# A minibinder meets a Rathayibacter DUF11 protein

The starting design was a 63-residue minibinder with four strands and a helix, and it had no reliable placement on its target, a DUF11 domain-containing protein from Rathayibacter. Every structure here is a model, and every binding outcome a prediction drawn from those models.

Target: MTHDHTGPTKDIVLGDGWSIEDNSAANPGRRTLVSAAIWTVPAVGVAIATPAAAASGSGAAANAQPARADLRITYVAWNAQGGQQDVPADGTFHADNGLFVHAKVINDGPDTITGVRASLTLPHYSIQMNSARPHFPVSGNGWDYVIDYLDTGDNRRWVFVFQNASQKLAPGQTAEIVINFWTIPDAGRTEDGIKPFVLFGPTNAEDTNSGNNGKLTDNSFNVHT

Starting binder: SDDSDKVVYFLKNDKGKRVTVTIRPEGDKFRVHLKMEDGSEKILIRRTREAVQRVLQNIEILV

Structure prediction before any mutation:
């Protein structure tokens, strides 16, 4: 008999500052809910690196304010991975075609920041990525895949999040990202007028103007598979 | 449709934000559903329990 299905991979590790709320009285209709112990392994020997808790607490002790920055997207476009000559005249891509998005961001200040996050939104039904994560940016400038999800209420929006934790941007400096993606295999799908959306944000600073961080590409493409 | 196949976490952060995370098998993968206090929802599909655990480690980005 298994001892609660809690093998070493069943440990639950939450992000910094997050915890499981004890609210069994508040959720009476969910019989399998709080006893989510199926996923929670009390293997206390799993050292959760809580690296930021002490560091963030030191901010309060020093009365330090977080950096403040206005990240402004200045460029976003898509192209075929083989270059412009591989873009069909009518903008219609077919099965297993490779595309990319290229985007640029500037820090308008006032502060220098370290760490930039970028997200790319694409339609879920016409686009594929590898099973583990999206391609690394072609530029190779320190961008890493973080996470991806479907935006609910509209399962057609698939969001990919990337992070460049070492990217330093002083006021007036820029960063850029290139993200590869592919159309799906032949499945009888038609989706027209696709415009990728890119959103930038700081990882370790306050974003002082969220109205200029994101942009759709100017041109669209179609997917017919 | 049997609820015994799923796991639900009620999570709260130190700012008082809450999210309900439901994890269930779906074919050979796991479906991770997030429901925020404002009613918005996100879905993540993951192949392994380790990948699901990384979702929970990155919950702050998702809420």
């Amino acid at each position: 008999m298994t001892h609660d299905h809690t093998g070493p991979t069943k440990d639950i590790v939450l992000g910094d500052g997050w915890s499981i709320e004890d609210n069994s009285a508040a959720n009476p209709g969910r019989r399998t809910l709080v006893s989510a112990a199926i996923w929670t392994v009390p293997a206390v020997g799993v050292a959760i690196a809580t690296p930021a808790a002490a560091a963030s607490g030191s901010g309060a002790a020093a009365n330090a304010q977080p950096a403040r920055a206005d990240l402004r997207i200045t460029y976003v476009a898509w192209n075929a991975q083989g270059g412009q000559q591989d873009v069909p005249a009518d903008g219609t891509f077919h099965a297993d075609n490779g595309l990319f998005v290229h985007a640029k961001v500037i820090n308008d200040g006032p502060d220098t920041i370290t760490g930039v996050r970028a997200s790319l939104t694409l339609p879920h039904y016409s686009i594929q990525m590898n099973s583990a994560r999206p391609h690394f940016p072609v530029s190779g400038n320190g961008w890493d895949y973080v996470i991806d999800y479907l935006d609910t209420g509209d399962n057609r929006r698939w969001v990919f999040v990337f992070q460049n934790a070492s990217q330093k941007l002083a006021p007036g400096q820029t960063a850029e990202i290139v993200i590869n993606f592919w159309t799906i295999p032949d499945a009888g799908r038609t989706e027209d007028g696709i415009k990728p959306f890119v959103l930038f944000g700081p990882t370790n600073a306050e974003d002082t103007n969220s109205g200029n961080n994101g942009k759709l590409t100017d041109n669209s493409f179609n997917v017919h598979t | 449709s049997d609820d015994s196949d799923k796991v639900v976490y009620f999570l709260k952060n130190d700012k008082g934000k809450r999210v309900t995370v439901t994890i269930r098998p779906e074919g050979d993968k796991f479906r991770v559903h997030l429901k925020m206090e404002d009613g918005s929802e996100k879905i993540l599909i993951r192949r392994t329990r380790e990948a699901v655990q990384r979702v929970l480690q990155n919950i702050e980005i998702l809420v």

## 1. F10N+K29F+E41R

With F10N+K29F+E41R, the starting design was roughly matched in predicted binding. These swaps on the first, third and fourth strands left the binder without a dependable pose, so the start remained the best design so far.

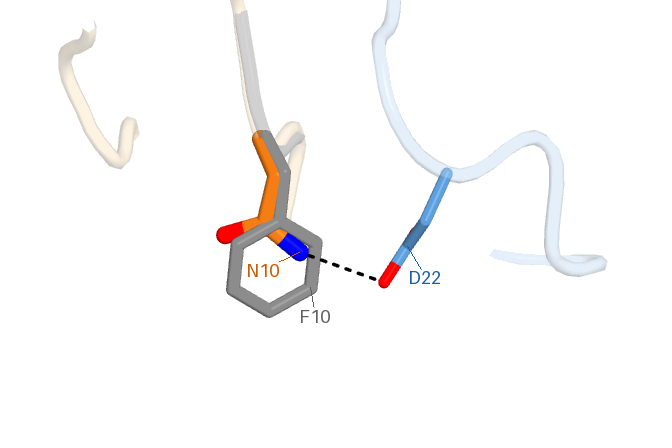
F10N near target Asp22, with the old binder laid onto the new pose; close-ups show old side chains gray, new ones orange and target residues blue. These views use one predicted model apiece and draw its polar contacts as dashes; only those that persist from model to model count as bonds in the text.

## 2. F10N

Introduce F10N alone, and what we got was no real shift in predicted binding. Trading an aromatic ring for a small amide on the first strand did not settle the binder.

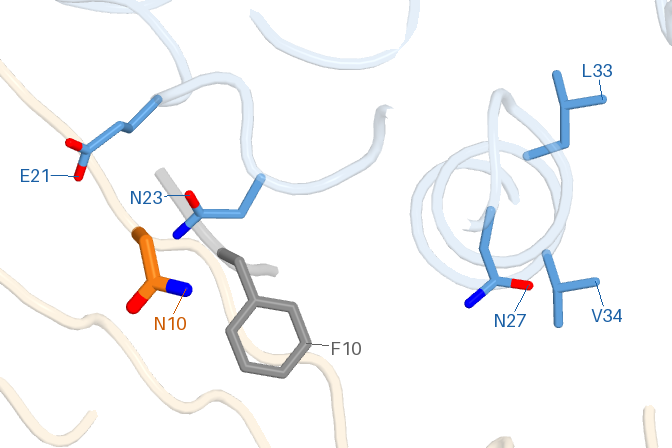
F10N with target Glu21, Asn23 and Asn27.

## 3. V8Q+R47I+L56K

V8Q+R47I+L56K was an affinity-reducing change in the model. It made first-strand Val8 and helical Leu56 polar, and loop residue Arg47 hydrophobic. With no trustworthy pose on either side, contacts could not explain the decline.

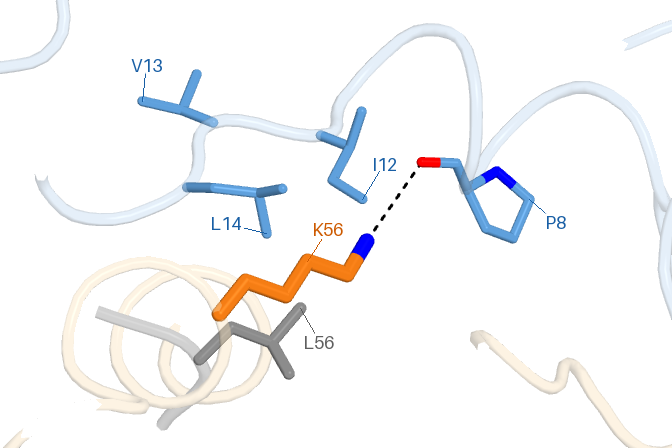
L56K with target Pro8, Ile12, Val13 and Leu14.

## 4. E41R

The binder carrying only E41R about equaled the best design so far in predicted binding. Reversing this fourth-strand charge left the placement uncertain.

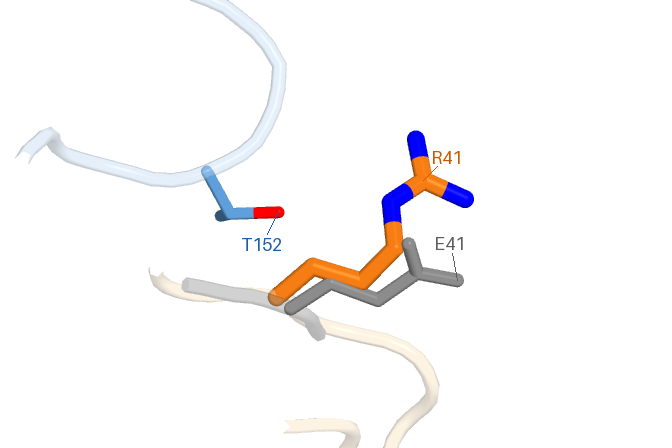
E41R beside target Thr152.

## 5. K12R

The way I read the prediction, K12R was a non-event for binding. The first strand kept its positive charge, and the binder still found no definite seat.

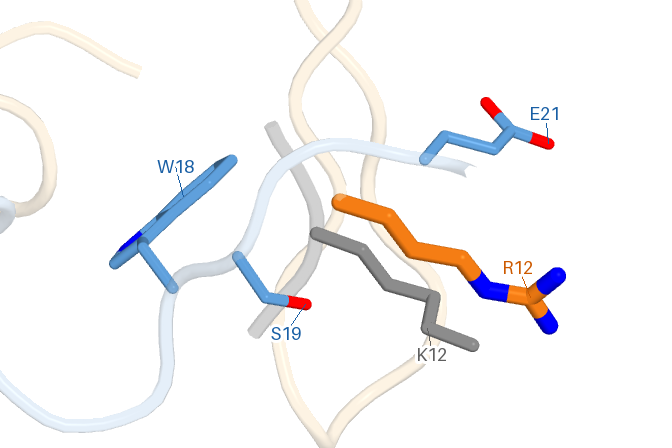
K12R with target Trp18, Ser19 and Glu21.

## 6. F10R+E41Q+E60K

With F10R+E41Q+E60K, the best design so far was about matched in modeled binding. Making two strands and the helix more positive produced no convincing pose, so we still had the starting sequence.

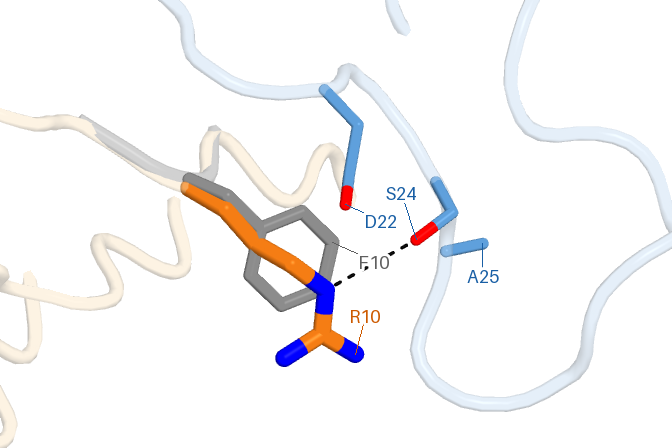
F10R near target Asp22, Ser24 and Ala25, with the old binder laid onto the new pose.

## 7. Y9R+L11F+I59P

Introducing Y9R+L11F+I59P gave a decline in predicted binding. Two swaps altered the first strand, and the third put proline, which lacks a backbone NH, into the helix. That may have strained the fold, but there were no reliable contacts to consult.

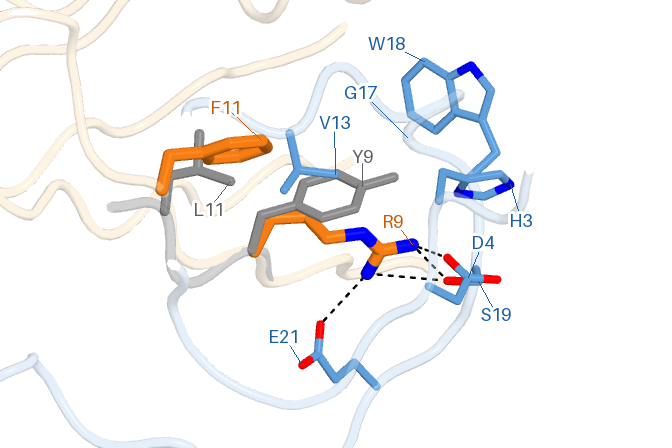
Y9R and L11F near target Val13, Trp18, Ser19 and Glu21, with the old binder laid onto the new pose.

## 8. F10N+E41R+R46G

F10N+E41R+R46G was computed to enhance affinity greatly, and it became the best design so far. Now we had a pose. On the first strand, Asn10 hydrogen-bonded backbone to backbone with target Glu21, while fourth-strand Arg41 and loop residue Gly46 made no lasting contact.

So where did the gain come from? F10N and E41R had each done little alone. Perhaps glycine's flexibility let the loop bend into a better fit, but R46G was never tried by itself, so the credit belongs to the combination.

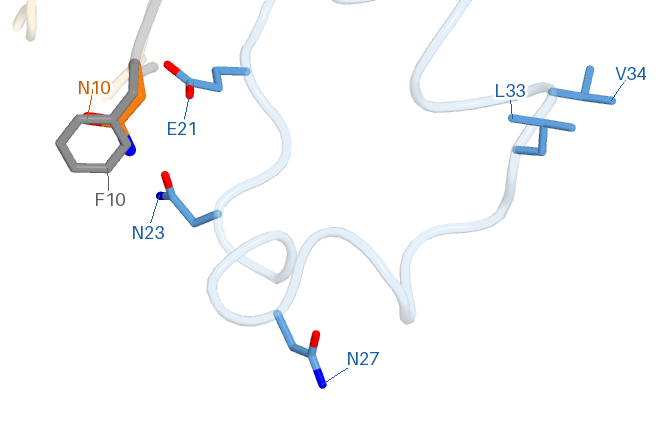
F10N with target Glu21, Asn23 and Asn27.

## 9. A51H

The binder carrying A51H underperformed the best design so far in predicted binding. On the helix, Ala51 had only grazed target Asp148, whereas histidine pressed against it and hydrogen-bonded to its backbone.

But look further along. Binder Ile61 and Leu62 lost target Ile147, although Val55 picked it up, and binder Arg47 traded target Trp158 for Met129. The bulkier ring seems to have bought a local bond at the expense of packing elsewhere.

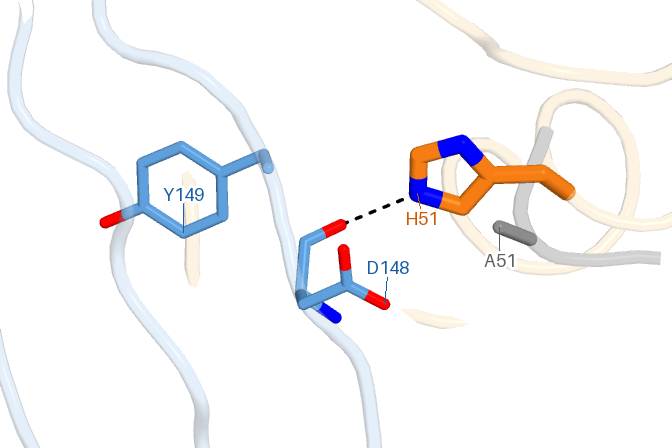
A51H with target Asp148 and Tyr149.

## 10. Y9L+R54K+Q57F

As I read the model, Y9L+R54K+Q57F was a heavy loss for binding. First-strand Tyr9 had rested on target Ile12 and Ile20. In the helix, Arg54 had lain against target Tyr145 and hydrogen-bonded to the backbone of Tyr145 and Val146, while Gln57 had touched target Val13 and made a backbone bond with Gly15.

The mutant had no credible pose. Lysine may be a poor substitute for arginine's broad hydrogen-bonding tip, though any of these swaps could have been responsible.

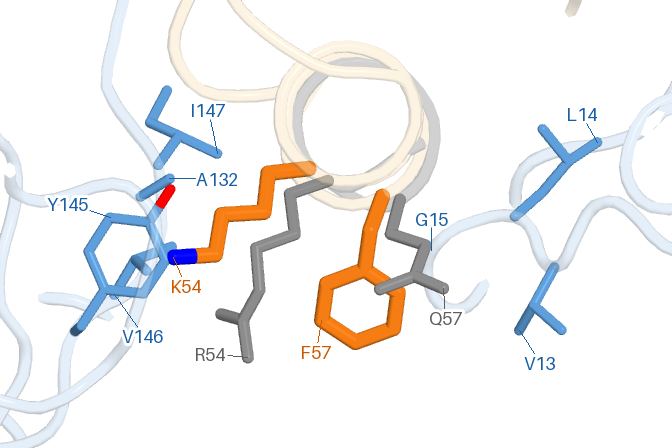
Q57F and R54K near target Val13, Gly15, Tyr145 and Val146, with the mutant laid onto the earlier design's pose.

## 11. L11G+D14N+N58T

With L11G+D14N+N58T, the best design so far remained much the better binder by prediction, and the pose again became uncertain. First-strand Leu11 had nestled against target Leu14, Trp18 and Ile20. Loop residue Asp14 had bonded backbone to backbone with target Gly17, and helical Asn58 had leaned on target Val146 and Ile147.

I suspect the glycine, which removes a hydrophobic side chain and tends to destabilize strands, but it was not tested separately.

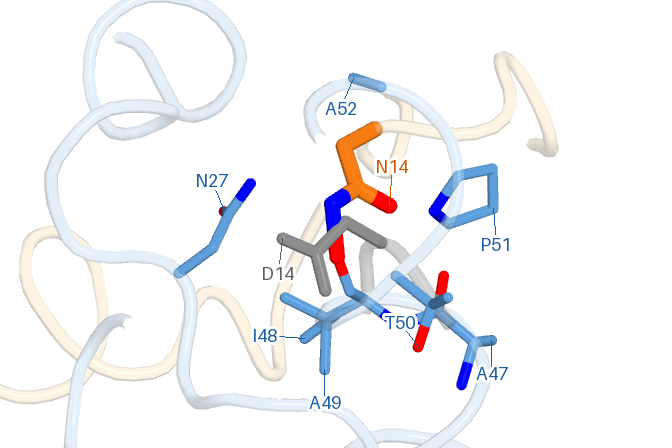
D14N with target Asn27, Ala47, Ile48 and Ala49.

## 12. I61E

Introducing I61E brought a steep decline in predicted binding. Near the helix's end, Ile61 had sat against target Arg117, Ile147 and Val161, and with glutamate no dependable pose survived. You might expect the arginine to welcome an acid, but placing a charge against the two hydrophobic neighbors probably cost more.

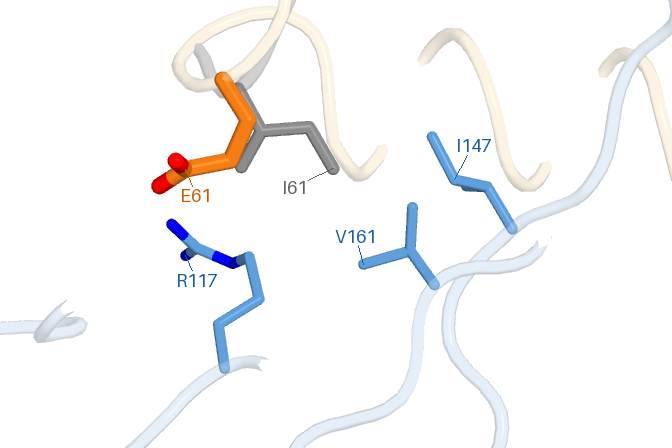
I61E near target Arg117, Ile147 and Val161, with the mutant laid onto the earlier design's pose.

## 13. V7R

V7R sharply reduced modeled affinity. Neither residue at this first-strand position held a steady target contact, yet the binder moved. Its Asp14, Glu60 and Ile61 lost their packing on target Gly17, Trp18 and Ile147, respectively. The effect looked indirect, perhaps because a long, charged side chain disturbed how the strand sat.

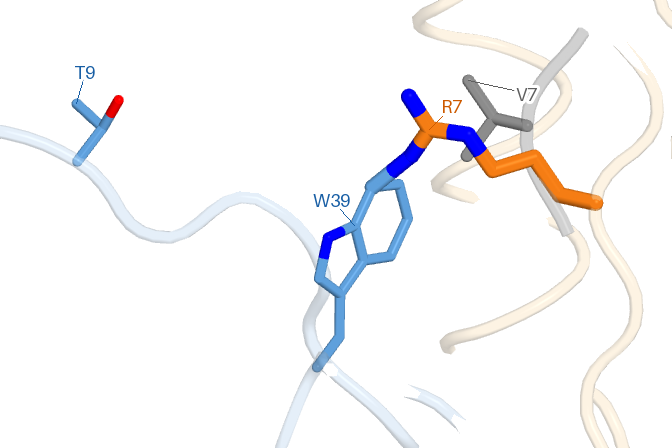
V7R with target Thr9 and Trp39.

## 14. K42D

The binder carrying K42D outperformed the best design so far in predicted binding and took its place. On the fourth strand, Lys42 had made no persistent contact, whereas Asp42 lay against target Thr152 and hydrogen-bonded to it through the backbone.

The pose shifted too. The backbone pairing with target Leu150 passed from binder Ile45 to Leu44, and the packing on target Tyr149 from Leu44 to Ile43, while binder Tyr9 left target Ile20. In effect, the strand slid by a residue, and this new alignment may have mattered more than the charge itself.

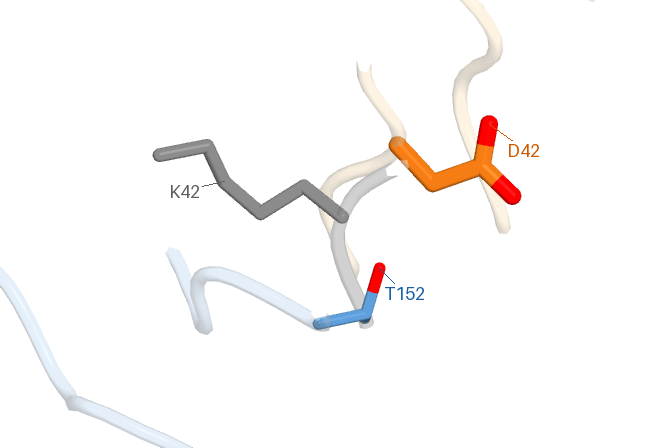
K42D against target Thr152.

## 15. K17M+K29F+R49V

The way I saw the prediction, K17M+K29F+R49V was a gain for binding, and all three swaps were kept. On the second strand, Lys17 had merely brushed target Trp18, whereas Met17 settled against it. On the third, Phe29 packed against target Leu150, as Lys29 had. In the helix, Arg49 had touched target Pro8 and Trp39, while Val49 met Pro42.

As the pose adjusted, binder Val7 gained target Val41 and Ile61 gained Val161, while binder Leu56 lost target Leu14 and Val63 lost Trp18. Hydrophobic side chains plausibly suited these nonpolar partners better than charged ones, though no single swap could claim the gain.

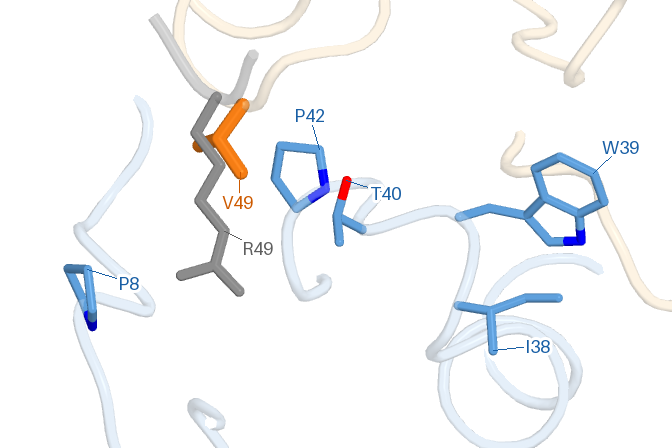
R49V with target Pro8, Trp39 and Pro42.

## What this target wants from a binder

The overall best carried F10N+K17M+K29F+E41R+K42D+R46G+R49V. It had a confidently modeled interface and was predicted to bind far better than the start.

Final binder: SDDSDKVVYNLKNDKGMRVTVTIRPEGDFFRVHLKMEDGSRDILIGRTVEAVQRVLQNIEILV

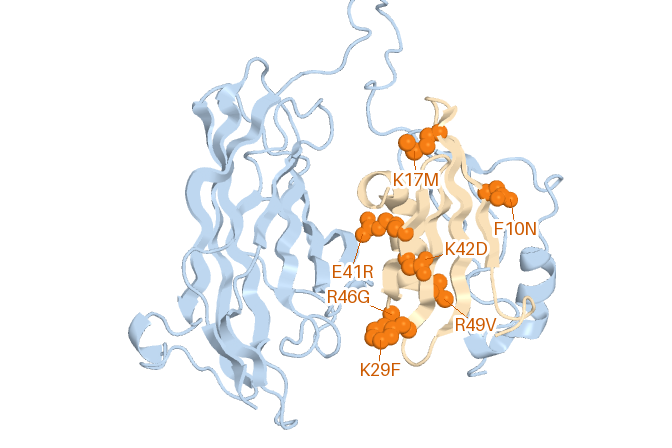
The whole final complex, with the target pale blue, the binder pale orange and side chains that differ from the start as orange spheres.

The predictions favor backbone pairing along two stretches of the target. Binder Asn10, Lys12 and Asp14 bonded to target Glu21, Ser19 and Gly17, while binder Asp42 and Leu44 bonded to target Thr152 and Leu150.

Around those stretches, they favor hydrophobic side chains. Binder Leu11, Met17, Val19 and Ile59 gathered on target Trp18, and binder Val7, Phe30, Val49 and Val52 covered target Val41 and Pro42. Binder Phe29, Ile43, Val55 and Leu62 met target Ile147, Tyr149 and Leu150, with Ile61 on target Arg117 and Val161.

Arginine suited particular polar partners. Binder Arg18 and Arg41 formed salt bridges with target Glu21 and Asp151, and binder Arg54 bonded to the backbone of target Val146. Binder Arg31 remained near the like-charged target Arg156, an untested place to refine.

The models argue against glutamate at binder position 61, arginine at 7 and histidine at 51, and, less directly, against stripping Leu11 or altering Arg54. They also favor keeping Gly46 with Asn10 and Arg41, the combination with which a pose first appeared.